User: How can a nanobody grip a patch of strands and loops where small nonpolar side chains lie among charges of both signs? The target is an SCP-2 sterol transfer family protein from Actinomycetes.

Target sequence: MRSFTPEWAQAARAAVDAGPTRDGKLPSYWNWIDRARAGYTAVWALGVRESGVYLVLTWKDGTCAAAELTSDPSAADYVLVASQATWDELRAGADPGRVVMYRQLRLERGDVLTFFRVIYFFIESLATLSRLET

Starting nanobody: QVQLVESGGGLVQAGGSLRLSCGASGTTFSKYALGWYRQASGKQRELVASISKKGFANYADSVKGRFTISRDNAKNTVYLQMNSLKPEDTAVYYCKASRIEDGESQEYWGQGTQVTVSS

The two are predicted to dock like this:
Amino acid sequence: MRSFTPEWAQAARAAVDAGPTRDGKLPSYWNWIDRARAGYTAVWALGVRESGVYLVLTWKDGTCAAAELTSDPSAADYVLVASQATWDELRAGADPGRVVMYRQLRLERGDVLTFFRVIYFFIESLATLSRLET
Amino acid sequence: QVQLVESGGGLVQAGGSLRLSCGASGTTFSKYALGWYRQASGKQRELVASISKKGFANYADSVKGRFTISRDNAKNTVYLQMNSLKPEDTAVYYCKASRIEDGESQEYWGQGTQVTVSS
Repeated sequence: MRSFTPEWAQAARAAVDAGPTRDGKLPSYWNWIDRARAGYTAVWALGVRESGVYLVLTWKDGTCAAAELTSDPSAADYVLVASQATWDELRAGADPGRVVMYRQLRLERGDVLTFFRVIYFFIESLATLSRLET
Repeated sequence: QVQLVESGGGLVQAGGSLRLSCGASGTTFSKYALGWYRQASGKQRELVASISKKGFANYADSVKGRFTISRDNAKNTVYLQMNSLKPEDTAVYYCKASRIEDGESQEYWGQGTQVTVSS
């Protein structure tokens, strides 16, 4: 399925709600993510700079309750934006952690301190999105 | 019952300015992201500007540097200052209030105000 389409958005909701495949890391890493996710309530908007299209993911009490596409991210708590090229690199297997930490996907709006409290939860969710069948 | 009411539209010469206002009854704007959309005759409604609950503004490329969105939560009002108006800005302008609560999107629209920019 092509990214940033209605079909992809619904697959994205289900995949991030189910959580990442838990291999290749220590149990303490996953425990940290579980603690960050527990009770987590916020709205993420993840956008493509060139098209202005955003995937909006709604977290409620640690579940991903909704996904939708919009051209207006103003209702989100956190807005992150990357170029189309960066999204293409992610689908091609680029490391999501580096994409976030080197600000290729950049937090454009939202409280940076509260966002970084859940950074590995976010990175693993981004990894899940990057592996969705295209 | 939530109602949004736009005002401040009218006829203006190219290069001129207008200030649109939108007030709400039945709710408080402080809970909402607010936006201005426009629809020209024969075209789809498009985002012009939006402003988050915390005051972060976003603009369509066609209006950047000319339009300014602002909010006054104490007066329960959102504004659009439109400067350097062009004939292509001619449209009906709609106010929108939106929020996401309990995983559900809520949105409300005004009835619109006409802006006409003469060449």

Model: It has to cover the nonpolar surface while giving nearby charges suitable partners. All structures and binding effects here are computed, not measured, and numbering is sequential along each chain, with no antibody scheme.

Initially, binder Y37 and S50 hydrogen-bond to target D72, while CDR2 meets target R109. In CDR3, I100 rests on target V43, T58 and A75, D102 pairs with target K60, and S105 hydrogen-bonds to target E68.

User: What does F56R/I100F do to the nanobody?

Model: It gives a predicted loss. Binder F56 lay against target R109, which an arginine might repel, and phenylalanine may be too bulky for I100's place. The mutant has no reliable pose, so neither explanation is established.

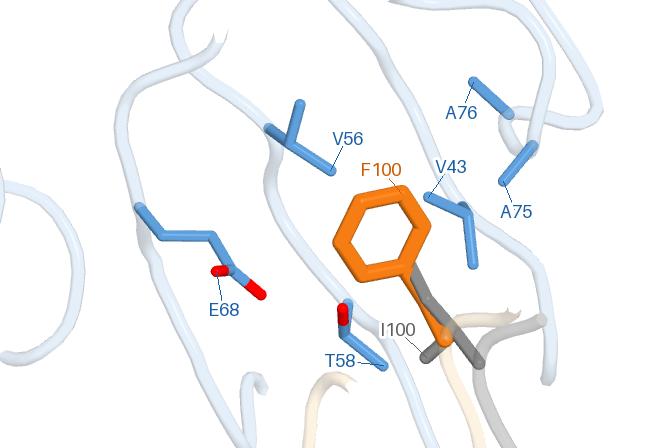
I100F near target V43, T58 and A75, with the old side chain gray, the new orange and target residues blue. Each close-up shows one of several predicted models, with close polar atoms joined by dashes; the text counts only contacts that most of the models share.

User: And I51M/S52R, in CDR2?

Model: This is a poorer predicted binder than the start. Binder I51 only grazed target S74, while S52 sat against it. Arginine could crowd that loop, though the mutant's placement is uncertain.

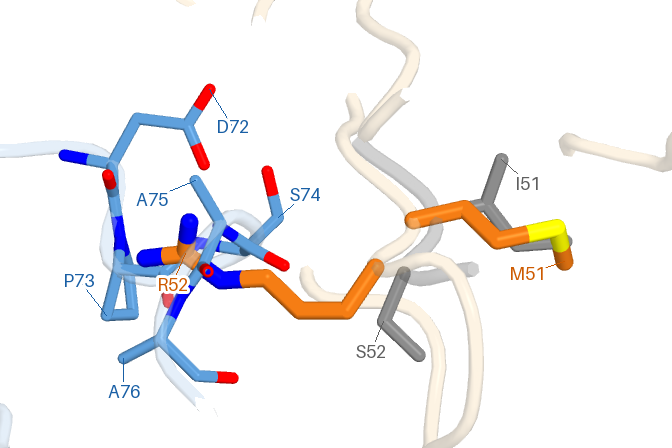
I51M/S52R overlaid on the earlier pose, near target D72, P73 and S74.

User: What about N58G/G103R?

Model: The pair is predicted to be harmful. Glycine removes the CDR2 amide that hydrogen-bonded to target R109, and the CDR3 arginine brings positive charge near target K60. Either could matter, but no dependable pose emerges.

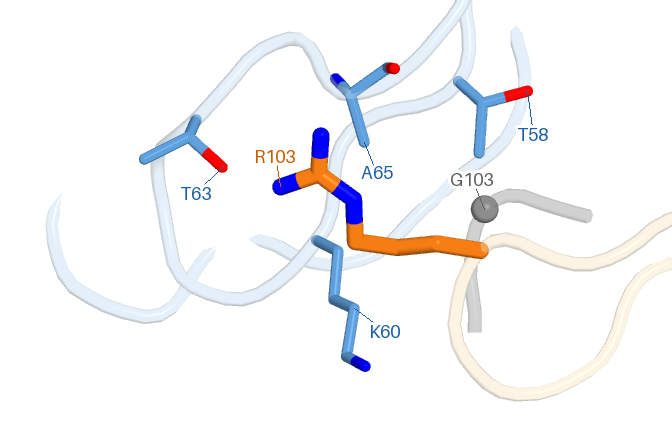
G103R superimposed on the earlier pose, beside target T58, K60 and A65.

User: How does S98M fare alone?

Model: It is a predicted loss. Binder S98, in CDR3, only brushed target A75. With no trustworthy pose for the methionine, contacts do not explain the result.

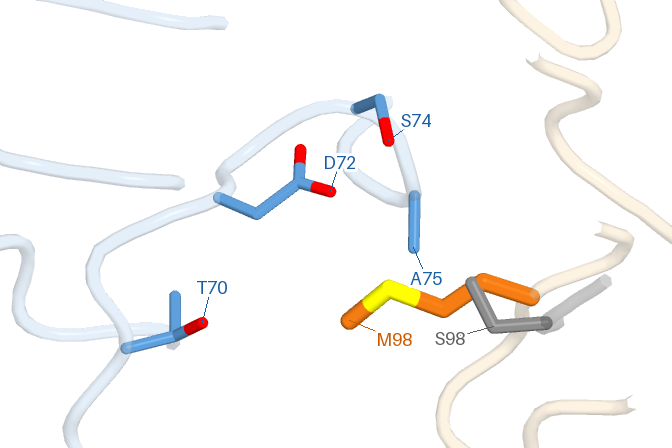
S98M with target D72, S74 and A75.

User: And S98M/S105R?

Model: Together they bring a predicted gain and become the best design so far. Binder M98 rests on target A75, and R105 replaces serine's hydrogen bond to target E68 with a salt bridge. Only S105R separates this mutant from the last, so it makes the difference here, plausibly by anchoring CDR3.

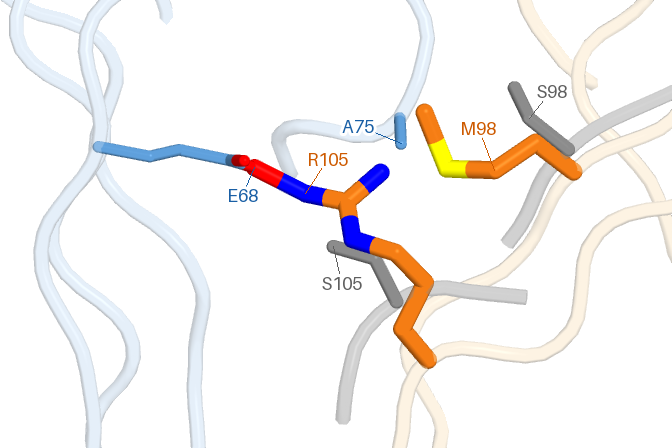
S98M/S105R with target E68 and A75.

User: What happens on adding F56Y/Q106T?

Model: This is a better predicted binder, and both mutations carry forward. Binder Y56 lies against target R109 as phenylalanine did, an aromatic ring being a good partner for arginine's flat end. CDR3 position 106 makes no lasting contact before or after, so the contacts leave the gain unexplained.

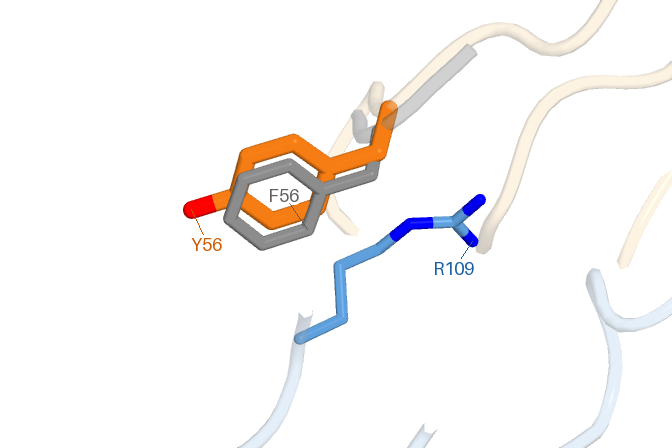
F56Y beside target R109.

User: Next, I51L/D102F?

Model: It causes a large predicted loss against the best design so far. There, binder I51 skims target S74, and D102 only skims target T41 and K60. Losing a negative charge near that lysine may still matter, but the mutant cannot be placed reliably.

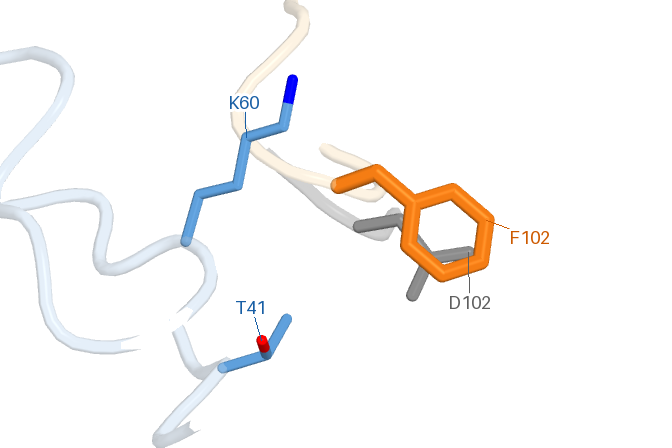
D102F near target T41 and K60.

User: What of A33Q/D102E?

Model: These are predicted to be very damaging, with no convincing pose. Binder A33, in CDR1, fitted against target S74 and A75, where glutamine may lack room. Glutamate keeps the charge near target K60 but lengthens the side chain, and could also contribute.

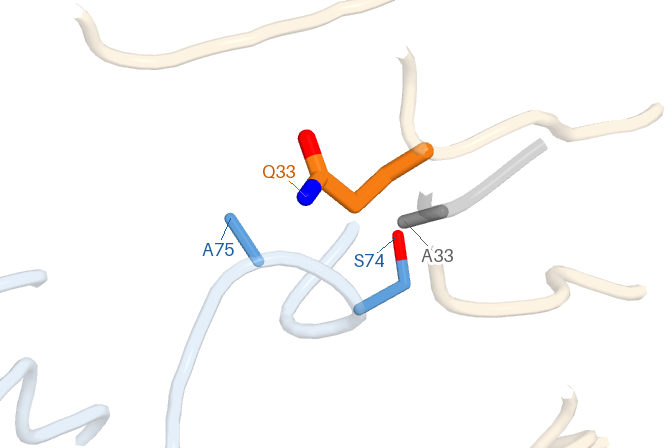
A33Q beside target S74 and A75.

User: How about K31R/R105S?

Model: The result is a predicted loss. CDR1 position 31 has no steady contact either way. Serine at 105 gives up the salt bridge to target E68, and binder L47 leaves target S71. The missing bridge is the likelier cause, consistent with the earlier S105R comparison.

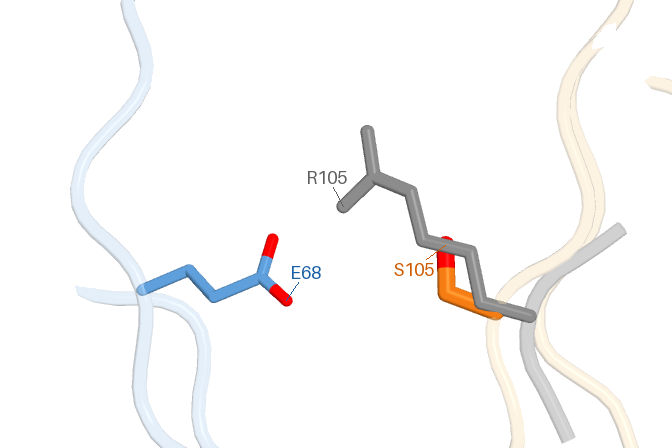
R105S with target E68.

User: And S52L/M98L?

Model: That mutant is a much poorer predicted binder. Binder S52 and M98 touched target S74 and A75, respectively. Branched leucines might fit this loop badly, but without a firm pose neither can be singled out.

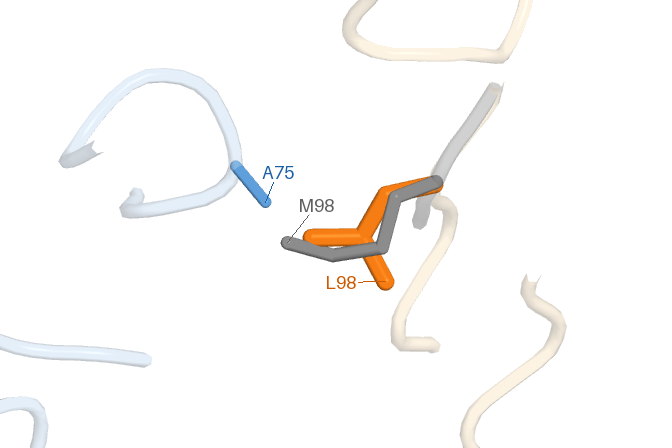
M98L laid onto the earlier pose, near target A75.

User: What does N58Q/D102L do?

Model: It is predicted to be very harmful. The pose moves: binder position 58 trades target P73 for R109, and L102 lies against target K60 but cannot pair with its charge. Binder S50 gains a hydrogen bond to target R109, and Y56 reaches target G110 and D111. Meanwhile, binder A33 loses target S74, and L47 loses target S71 and D72. New contacts need not mean better predicted binding.

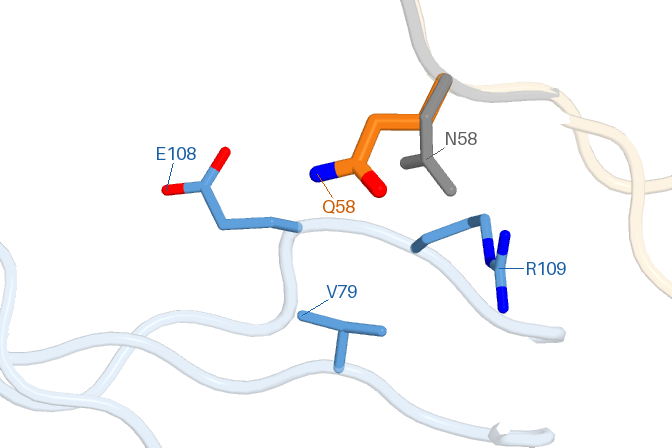
N58Q near target E108 and R109, with the old binder laid onto the new pose.

User: What about Y56F/R105H?

Model: A large loss is predicted, and the pose is unresolved. Phenylalanine keeps the ring that met target R109 but lacks the hydroxyl. Histidine, shorter than arginine and mostly neutral, probably cannot sustain the salt bridge to target E68.

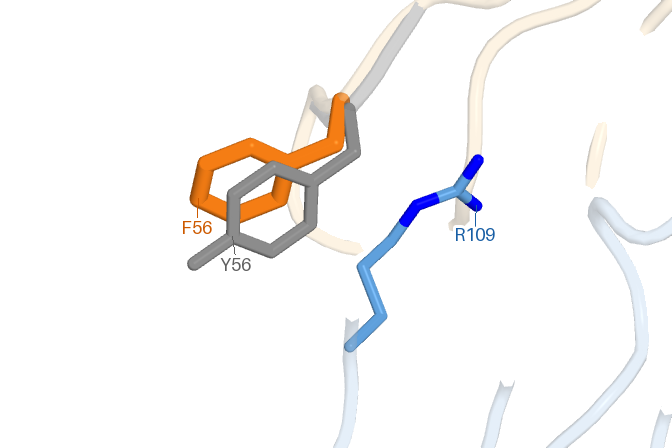
Y56F overlaid on the earlier pose, beside target R109.

User: And I100S by itself?

Model: It is predicted to be severely damaging. Binder I100 covered target V43 and A75, and small, polar serine would presumably leave them exposed. No reliable pose remains, but this lone mutation isolates the position's importance.

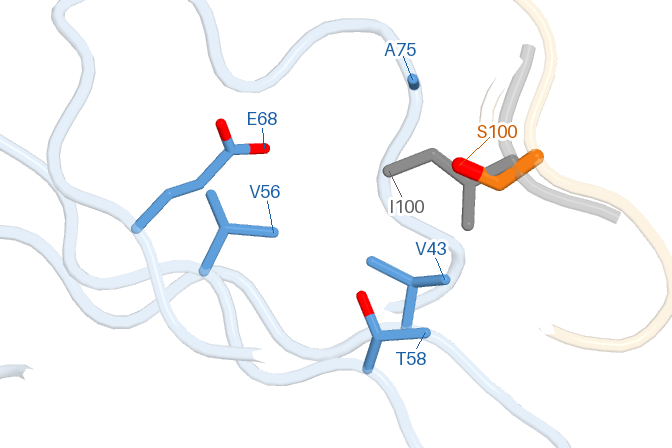
I100S superimposed on the earlier pose, near target V43, T58 and A75.

User: How does A33D/I100Q compare?

Model: It gives a large predicted loss and no credible pose. Aspartate puts a charge where alanine met target S74 and A75, while glutamine offers a polar amide to target V43 and A75. Both may be costly to bury.

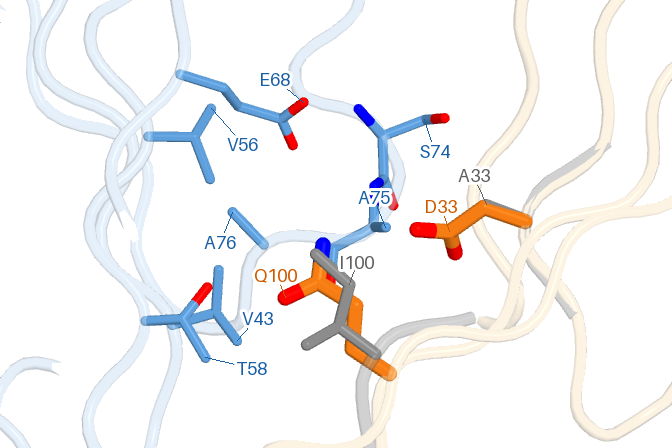
A33D/I100Q laid onto the earlier pose, near target V43, S74 and A75.

User: What about N58L?

Model: It is predicted to be advantageous and is kept. Binder N58 touched target P73, whereas leucine lies against target R109, perhaps favoring its hydrocarbon stem. The pose shifts, with binder Y37 now packing against target D72 and S50 nestling against and hydrogen-bonding to target S74. Binder A33 leaves target S74 and A75, and L47 leaves target S71. Glutamine also reached R109, but came with D102L, so the two side chains cannot be compared directly.

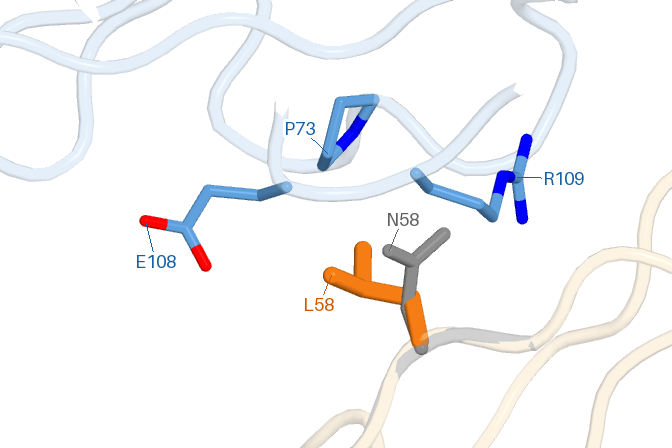
N58L near target P73 and R109, with the old binder laid onto the new pose.

User: Which design is best overall, and what does this target want?

Model: The best carries F56Y/N58L/S98M/S105R/Q106T. It is a far better predicted binder than the start, with a confidently modelled interface.

Final nanobody: QVQLVESGGGLVQAGGSLRLSCGASGTTFSKYALGWYRQASGKQRELVASISKKGYALYADSVKGRFTISRDNAKNTVYLQMNSLKPEDTAVYYCKAMRIEDGERTEYWGQGTQVTVSS

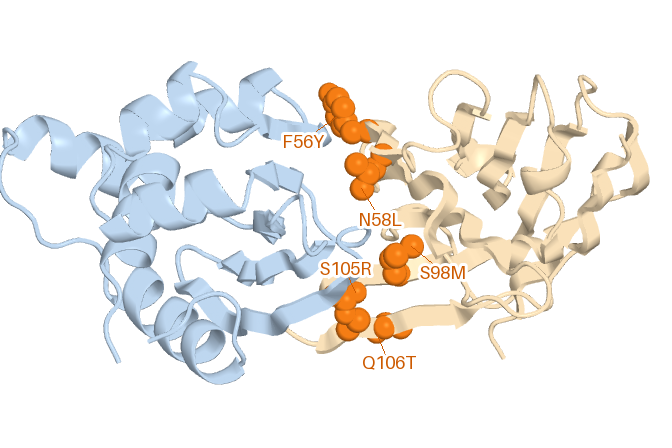
The final complex, with the target pale blue, the binder pale orange and changed side chains as orange spheres.

The predictions favor nonpolar contacts bordered by complementary charges. Binder I100 covers target V43, T58 and A75, and M98 lies on target S74 and A75, though methionine was favored only alongside R105. Salt bridges join binder R105 to target E68, D102 to target K60, and K96 to target D72. Against target R109, the favored side chains are aromatic Y56 and aliphatic L58. Hydroxyls supply hydrogen bonds, from binder Y37 to target D72 and from S50 to target S74 and R109.

The clearest thing to avoid is a small polar residue at binder position 100. The predictions also disfavor giving up R105, replacing D102, or enlarging A33 or S52, although those losses all came from paired mutations.